Side-chain swaps in a nanobody against ribosomal protein uL11

The target is large ribosomal subunit protein uL11 from the dog, Canis lupus familiaris: MPPKFDPNEIKVVYLRCTGGEVGATSALAPKIGPLGLSPKKVGDDIAKATGDWKGLRITVKLTIQNRQAQIEVVPSASALIIKALKEPPRDRKKQKNIKHSGNITFDEIVNIARQMRHRSLARELSGTIKEILGTAQSVGCNVDGRHPHDIIDDINSGAVECPAS

The starting binder is a nanobody: QLQLVESGGGLVQPGGSLRLSCEASGSISGIDAMAWYRQAPGKQRELVAWIFSNGVTDYADSVKGRFTISRDNAKNTVYLQMNSLRPEDTAIYYCAARKDDPEDEAIHWGKGTPVTVSS

Folding the sequences together gives this model.
């Protein structure tokens, strides 16, 4: 019987992992070993590719061809919000508290909306921003110290202006 | 597999009303947005109405004030109440759904339900 795989054929594999961590997952070897890839090398490459996501549960997409894997993080909207929450704020000093539990800026919401625009059902960026605000609400995150629903209301009323792109 | 099944389309006179339903079944976990699109003969498919899981909605300008999108989360069903129907509303209406799931990057489509507004 012919082999199950053709090295020149493009294969796509999705894996969940914790960002920045080294090691083969129990799911990795069965999925990529038959494709001629080293689970250890791929695990090390995933850890390198996911360094910006340290400690977060994320999904990576492996695009495999010619016994080589290209690795990219495929973020969900919720993952992008959670990642933004972990970045240190530029606050008033010292009293670090500063880590506002569950707060990000509206500019960060807009940036996430731009990243997610291609998956949006909304007809304009303002609608995509409302989608991301809805996700922020589900995560339990405030935006500029306000509840996301209040900002959605202000966008709908025109009190908050969204960029066109 | 996520399946979307539309119903409620038909023939109606101008000024009439129809209520479309779209039931999601199968792999429904992670759906965070649902929408209605329509496609008239010879035209591109266009967004009609959209609803996010937190209840936020949006509408095409051509249907504002006449159409209302709503959902019943317990039944995984989205509705489109279409009032004051006009001949230009004639189209095949498609239900669409999206997941906040990196492994499912696609917009999922139903088969469509035809709506004809004619005297």
């Amino acid at each position: 019987m012919p082999p199950k795989f053709d090295p020149n054929e493009i294969k796509v594999v999705y894996l969940r992992c914790t960002g920045g961590e080294v090691g083969a997952t129990s799911a990795l070897a069965p999925k990529i070993g038959p494709l001629g890839l080293s689970p250890k090398k791929v695990g090390d490459d995933i850890a390198k590719a996911t360094g910006d996501w340290k400690g977060l549960r994320i999904t990576v997409k492996l695009t495999i061809q010619n016994r080589q894997a290209q690795i990219e993080v495929v973020p969900s909207a919720s993952a992008l919000i959670i990642k933004a929450l972990k970045e240190p704020p530029r606050d008033r000093k010292k009293q670090k508290n500063i880590k506002h539990s569950g707060n990000i800026t509206f500019d960060e919401i807009v940036n996430i909306a731009r990243q997610m625009r291609h998956r949006s059902l909304a007809r304009e960026l303002s609608g995509t921003i409302k989608e991301i605000l809805g996700t922020a609400q589900s995560v339990g995150c405030n935006v500029d110290g306000r509840h996301p629903h209040d900002i959605i209301d202000d966008i709908n009323s025109g009190a908050v202006e969204c960029p066109a792109s | 597999q996520l399946q979307l099944v539309e119903s409620g389309g038909g023939l109606v006179q101008p000024g009439g009303s129809l209520r479309l339903s779209c039931e999601a079944s199968g792999s429904i976990s992670g759906i965070d947005a649902m929408a209605w699109y329509r496609q008239a003969p010879g035209k591109q498919r266009e967004l009609v109405a959209w609803i996010f899981s937190n209840g936020v909605t949006d509408y095409a300008d051509s249907v504002k004030g006449r159409f209302t999108i709503s959902r019943d989360n317990a039944k995984n069903t989205v509705y489109l109440q279409m009032n004051s129907l006009r001949p230009e509303d004639t189209a095949i209406y498609y239900c669409a759904a999206r997941k906040d799931d990196p492994e499912d990057e696609a917009i999922h489509w139903g088969k469509g339900t035809p709506v004809t507004v004619s005297s």

The site spans target strand residues Tyr14 and Thr59, a helix beginning at Ala77, a loop carrying Arg119 and Leu121, and a helical surface around Glu131. The binder's CDR2 loop sits on that surface, while CDR3 reaches across to the strands. Numbering is sequential along each chain, with no antibody scheme. All structures and outcomes here are computed predictions, not measurements.

Design 1 combines p.Asp58Ser, p.Asp100Glu and p.Pro102Glu. Asp58 in CDR2 has no stable contact; in CDR3, Asp100 hydrogen-bonds to target Ala77 and Ser78, and Pro102 rests against target Thr59, Val74 and Ser76. The predicted loss is large. No reliable complex emerges, and the cause cannot be assigned to one swap.

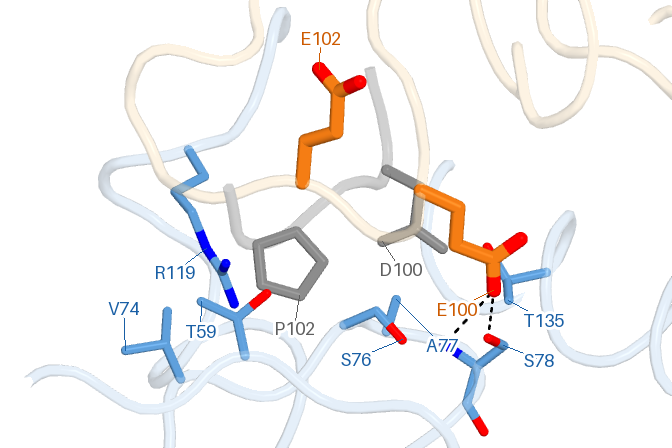
Swaps p.Asp100Glu and p.Pro102Glu near target Thr59 and Ser78, with old side chains gray, new ones orange and target residues blue. Each close-up shows one of several predicted models, with close polar atoms joined by dashes; the discussion ignores those that don't recur across predictions.

Design 2 makes p.Ala33Arg in CDR1, where alanine grazes target Leu121. Predicted affinity is lower. Arg33 meets Leu121 and forms a salt bridge with target Glu131, while binder Arg98 loses its own, suggesting that the arginines compete for one carboxylate.

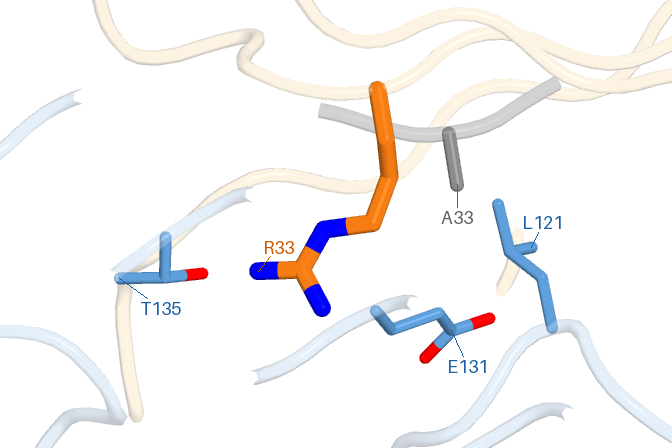
Swap p.Ala33Arg with target Leu121 and Glu131.

Design 3 applies p.Val56Trp to a CDR2 valine touching target Ile152. The swap is predicted to weaken binding. Tryptophan adds a hydrogen bond to target His149, but binder Trp50, Asp100 and Pro102 each lose contact, so its bulk may shift the whole binder.

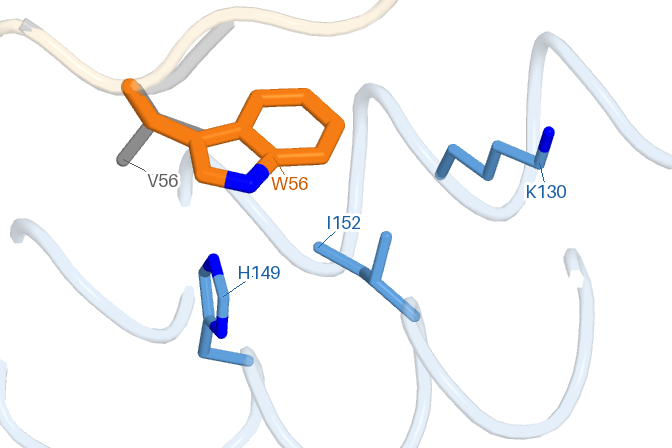
Swap p.Val56Trp near target His149 and Ile152, with the old binder overlaid on the new pose.

Design 4 uses p.Asp100Asn to neutralize the residue bonded to target Ser78 and the Ala77 backbone. The predicted effect is negative. Asparagine loses both bonds and only brushes target Ser76. Exposed backbone amides at the start of a helix suit a negative charge, which probably explains the preference.

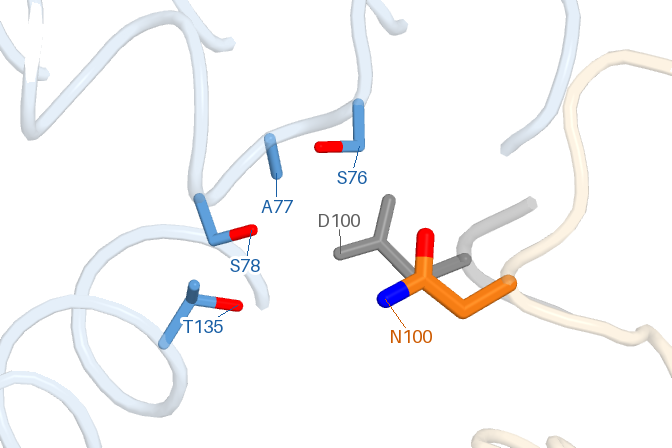
Swap p.Asp100Asn with target Ser76, Ala77 and Ser78.

Design 5 joins p.Met34Lys, p.Trp50Arg and p.Glu105His. Met34 skims target Leu121, Trp50 lies against Leu121 and bonds to target Glu131, and Glu105 engages target Tyr14, Lys61, Val74 and Arg119. The design is far inferior by the score and has no dependable pose. Losing the aromatic ring beside Leu121 is one possible cause.

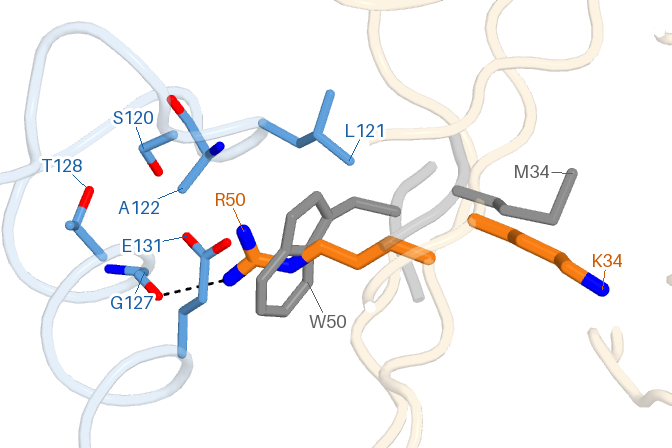
Swaps p.Trp50Arg and p.Met34Lys with target Leu121 and Glu131.

Design 6 introduces p.Pro102Trp where proline fits against target Thr59, Val74 and Ser76. Predicted affinity is much lower. The binder cannot be placed with confidence, plausibly because this spot has no room for an indole ring.

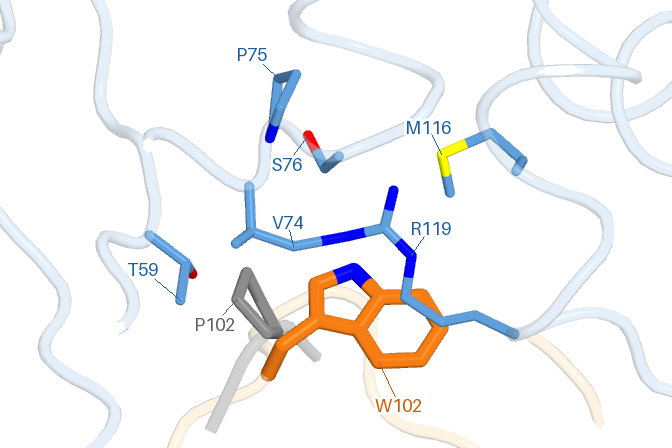
Swap p.Pro102Trp with target Thr59, Val74 and Ser76.

Design 7 carries p.Met34Trp, p.Asn54Gln and p.Asp101Tyr, one in each CDR. The old residues lightly touch the target: Met34 at Leu121, Asn54 at Gly134 and Gln137, and Asp101 at Arg119. Predicted affinity is about unchanged. Gln54 hydrogen-bonds to target Gln137 and Ser138, and Tyr101 reaches target Arg16, but lost packing around Leu121 may offset these additions.

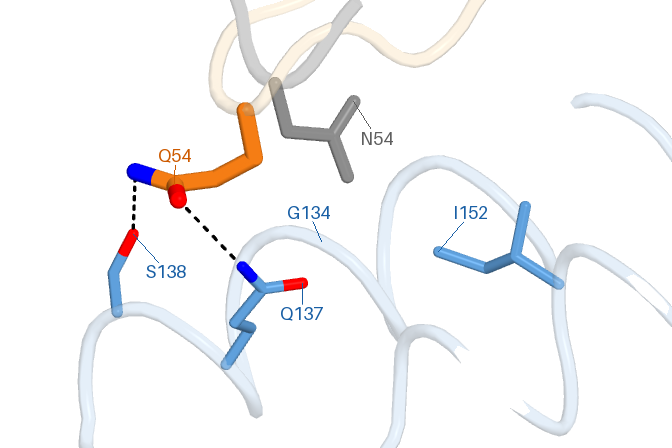
Swap p.Asn54Gln with target Gly134, Gln137 and Ser138.

Design 8 makes p.Glu103Trp in CDR3, where glutamate leans on target Tyr14. The predicted effect is roughly neutral. Tryptophan covers target Leu15 and Arg16 and bonds to target Thr59, while binder Trp50 and Phe52 lose some packing, apparently an even trade.

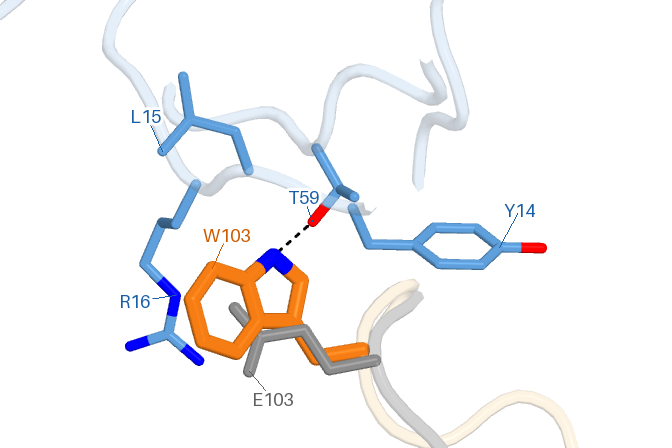
Swap p.Glu103Trp with target Tyr14, Leu15, Arg16 and Thr59.

Design 9 applies p.Asp58Asn to a residue with no lasting target partner. The result is a predicted loss. Asn58 hydrogen-bonds to target Asn156, while binder Glu105 releases target Tyr14 and Lys61. The local contacts do not explain that distant change.

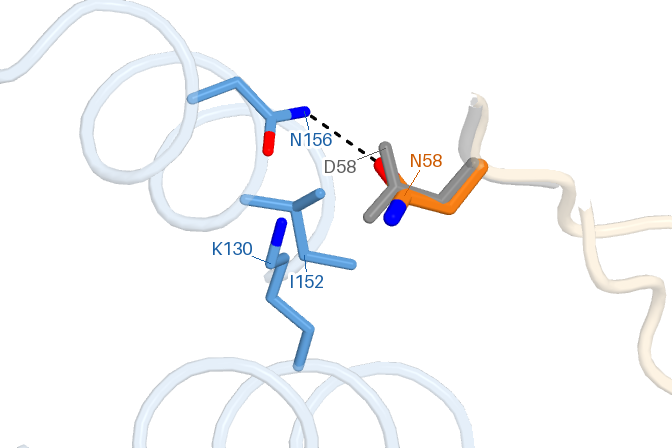
Swap p.Asp58Asn near target Lys130 and Asn156, with the old binder overlaid on the new pose.

Design 10 combines p.Ala33Ile, p.Phe52Met and p.Pro102Ala. Ala33 grazes target Leu121, Phe52 covers target Glu131 and Gly134, and Pro102 meets target Thr59, Val74 and Ser76. The predicted gain is large, and this replaces the starting nanobody as the working design. Ile33 presses on Leu121, Met52 retains Gly134, and Ala102 retains Thr59 and Val74. Removing the rigid proline or the phenyl ring may let the loops settle better, though neither is tested alone.

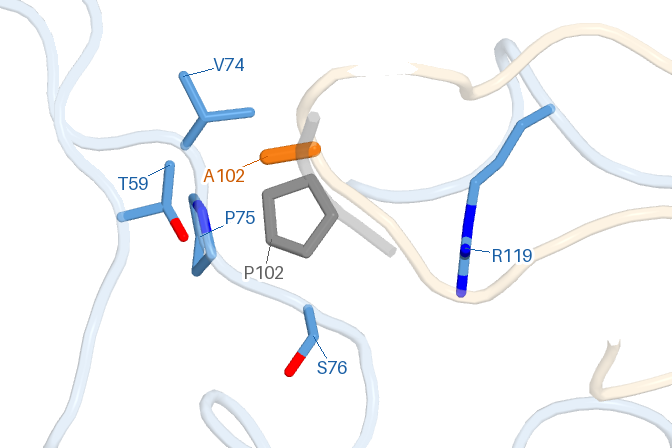
Swap p.Pro102Ala with target Thr59, Val74 and Ser76.

Design 11 brings p.Ala35Lys, p.Val56Phe and p.Glu105Gln. In the working design, Ala35 just reaches target Leu121, Val56 touches target Gly134 and Gln137, and Glu105 contacts target His118 and Arg119. The set is predicted to weaken binding greatly. Lys35 pairs with target Glu131, Phe56 extends to target His149 and Ile152, and Gln105 moves to target Tyr14 and Val74. Binder Ile33 and Trp50 lose packing, perhaps crowded by the lysine.

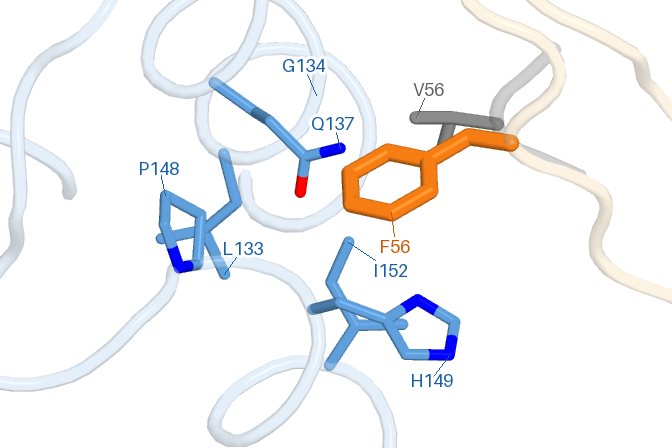
Swap p.Val56Phe with target Gln137, His149 and Ile152.

Design 12 contains p.Ile28Thr, p.Ser53Pro and p.Lys99Leu. Of the old residues, only Lys99 holds the target, through a backbone hydrogen bond to Arg119. By the score, the design is about level with the working design. Leu99 keeps that bond, which needs no particular side chain, and Thr28 and Pro53 stay off the interface, probably explaining the small effect.

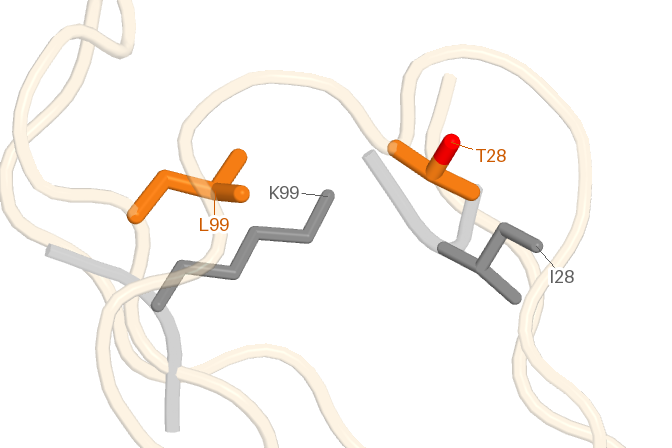
Swaps p.Lys99Leu and p.Ile28Thr, with no target residue near enough to draw.

Design 13 makes p.Glu103Val at the contact with target Tyr14. Predicted affinity hardly moves, and the swap is not kept. Valine touches Tyr14 and target Val74, but binder Ala102 lets go of Val74, so packing seems merely redistributed.

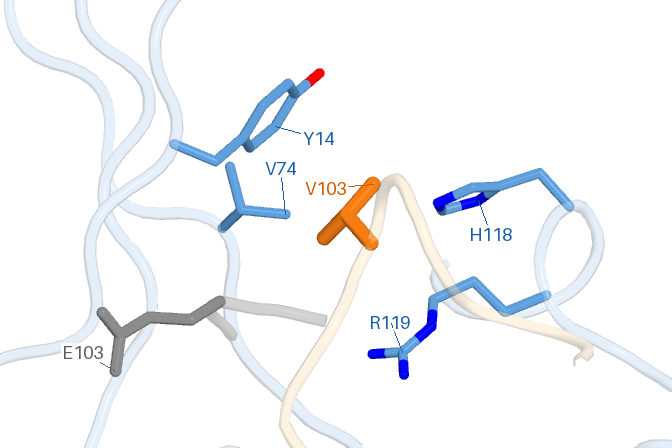
Swap p.Glu103Val near target Tyr14 and Val74, with the old binder overlaid on the new pose.

Design 14 groups p.Lys99Trp, p.Asp100Tyr and p.Glu105Lys. All three old residues contact target Arg119, Asp100 through a salt bridge; Asp100 also bonds to target Ala77, and Glu105 to target His118. The predicted effect is strongly negative. Trp99 and Lys105 find no stable partner, and Tyr100 makes only a backbone bond to Arg119. Stripping acids from CDR3 may suit this basic stretch poorly.

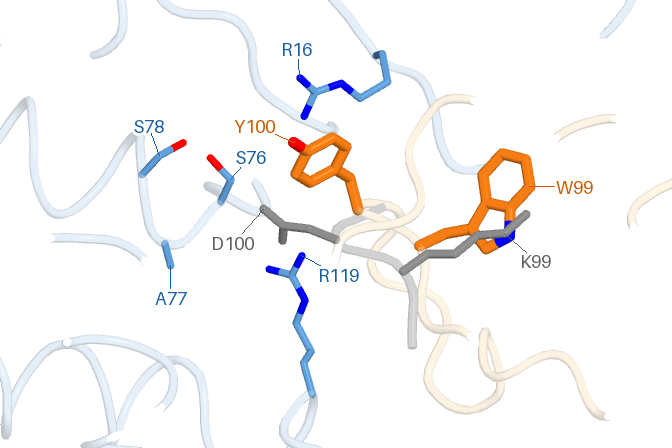
Swaps p.Asp100Tyr and p.Lys99Trp with target Ala77, Ser78 and Arg119.

Design 15 carries p.Asn54His, p.Ala102Val and p.Glu103Phe. Asn54 bonds to target Gly134 and Ser138, Ala102 touches target Thr59 and Val74, and Glu103 meets target Tyr14. A large predicted loss follows. Val102 and Phe103 spread further over the strands, but His54 lacks the Gly134 bond and binder Tyr37 leaves target Leu121. Added bulk in CDR3 may tilt the binder.

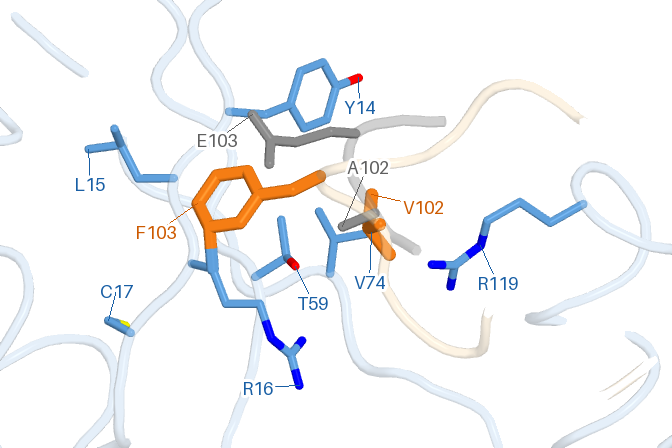
Swaps p.Ala102Val and p.Glu103Phe with target Tyr14, Arg16 and Thr59.

Design 16 combines p.Asp100Glu, p.Glu103Val and p.Glu105Leu. Asp100 engages target Ala77 and Arg119, Glu103 target Tyr14, and Glu105 target His118 and Arg119. The set is predicted to strengthen binding and enters the working design. Glu100 hydrogen-bonds to target Ser76, Ser78 and the backbone of Ala77 and Ser78, with binder Asp101 joining at both serines. Val103 lies along target Tyr14, Leu15 and Arg16, and Leu105 against Tyr14 and Arg119. The longer acid may cap the helix better while the nonpolar pair covers the tyrosine. Since p.Glu103Val alone is neutral, the gain probably needs at least one of the other swaps.

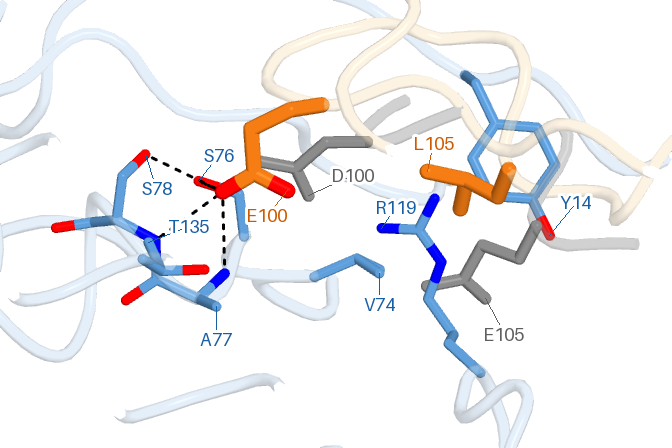
Swaps p.Asp100Glu and p.Glu105Leu with target Tyr14, Ser76, Ser78 and Arg119.

Design 17 joins p.Arg98Gln, p.Asp101His and p.Ile107His in CDR3. Arg98 pairs with target Glu131 and bonds to the target Arg119 backbone, Asp101 bonds to target Ser76 and Ser78, and Ile107 touches target Leu121. Predicted affinity is far lower. Gln98 lacks the salt bridge, His101 turns to target Arg16, and His107 stays on Leu121. Binder Glu100 also loses its bonds to the helix backbone, so two polar anchors appear to suffer together.

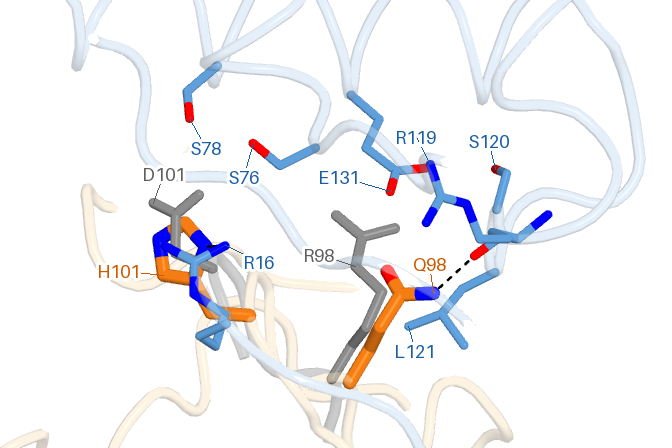
Swaps p.Arg98Gln and p.Asp101His with target Arg16, Ser78, Arg119 and Glu131.

Design 18 makes p.Ile33Ala, restoring the starting residue where isoleucine presses on target Leu121. It is slightly superior by the score and becomes the working design. Alanine only grazes Leu121 and nothing else shifts, so the contacts do not explain the gain. The result suggests that design 10 owes its advantage to one or both of its other swaps.

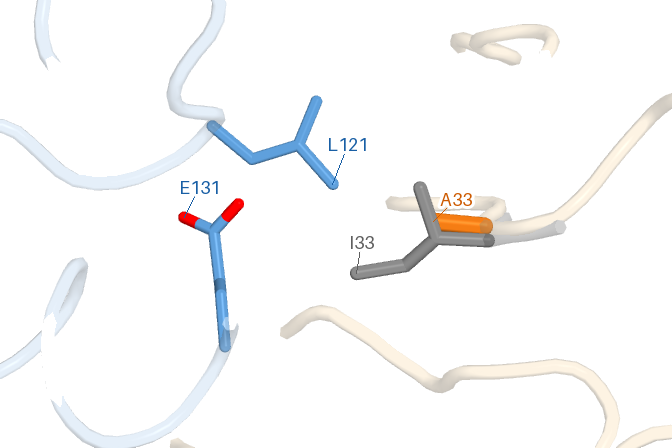
Swap p.Ile33Ala with target Leu121 and Glu131.

Design 19 brings p.Val56Gln, p.Lys99Asp and p.Ala102His. Val56 rests on target Gly134, while the backbones of Lys99 and Ala102 bond to target Arg119 and Thr59, respectively. The predicted loss is large. Gln56 shifts to target His149 and Ile152, and both backbone bonds disappear. Histidine may be too large for position 102, although any of the swaps could contribute.

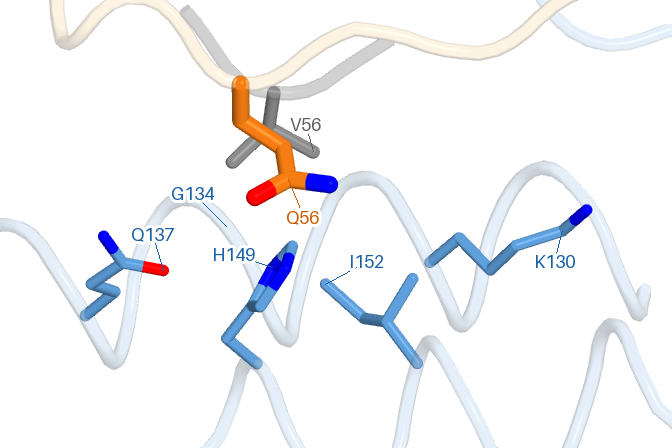
Swap p.Val56Gln with target Gly134, His149 and Ile152.

Design 18 is the best overall, with a confidently modelled interface and far higher predicted affinity than the start. It carries p.Phe52Met, p.Asp100Glu, p.Pro102Ala, p.Glu103Val and p.Glu105Leu: QLQLVESGGGLVQPGGSLRLSCEASGSISGIDAMAWYRQAPGKQRELVAWIMSNGVTDYADSVKGRFTISRDNAKNTVYLQMNSLRPEDTAIYYCAARKEDAVDLAIHWGKGTPVTVSS

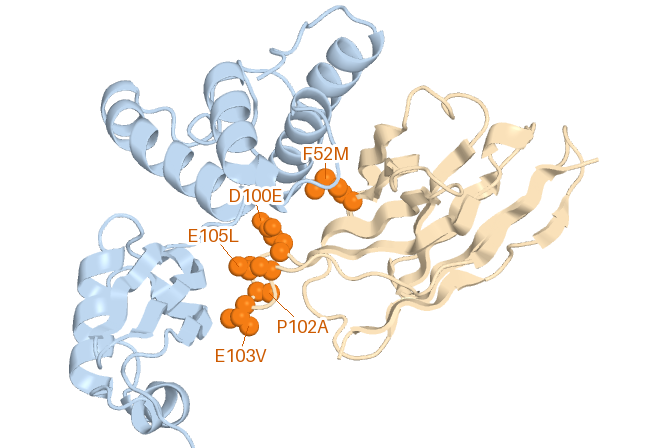
The whole final complex, with the target pale blue, the binder pale orange and side chains that differ from the start as orange spheres.

Against this target, the predictions favor a CDR3 with two polar anchors. One is an acid at binder position 100, supported by Asp101, facing target Ser76 to Ser78. The other is binder Arg98, paired with target Glu131. They also favor a small residue at 102 beside target Thr59. Nonpolar side chains at 103 and 105 suit target Tyr14, though 103 tolerates quite different residues. In CDR2, the best model places Trp50 against target Leu121 and Glu131, has Met52, Asn54 and Val56 around target Gly134, and pairs Asp58 with target Lys130.

Single swaps argue against neutralizing binder positions 58 or 100, placing tryptophan at 56 or 102, or adding arginine at 33. Combined swaps point the same way with less certainty: the predictions favor keeping 56 and 102 compact, retaining Trp50 and Arg98, and avoiding further positive charge beside target Glu131.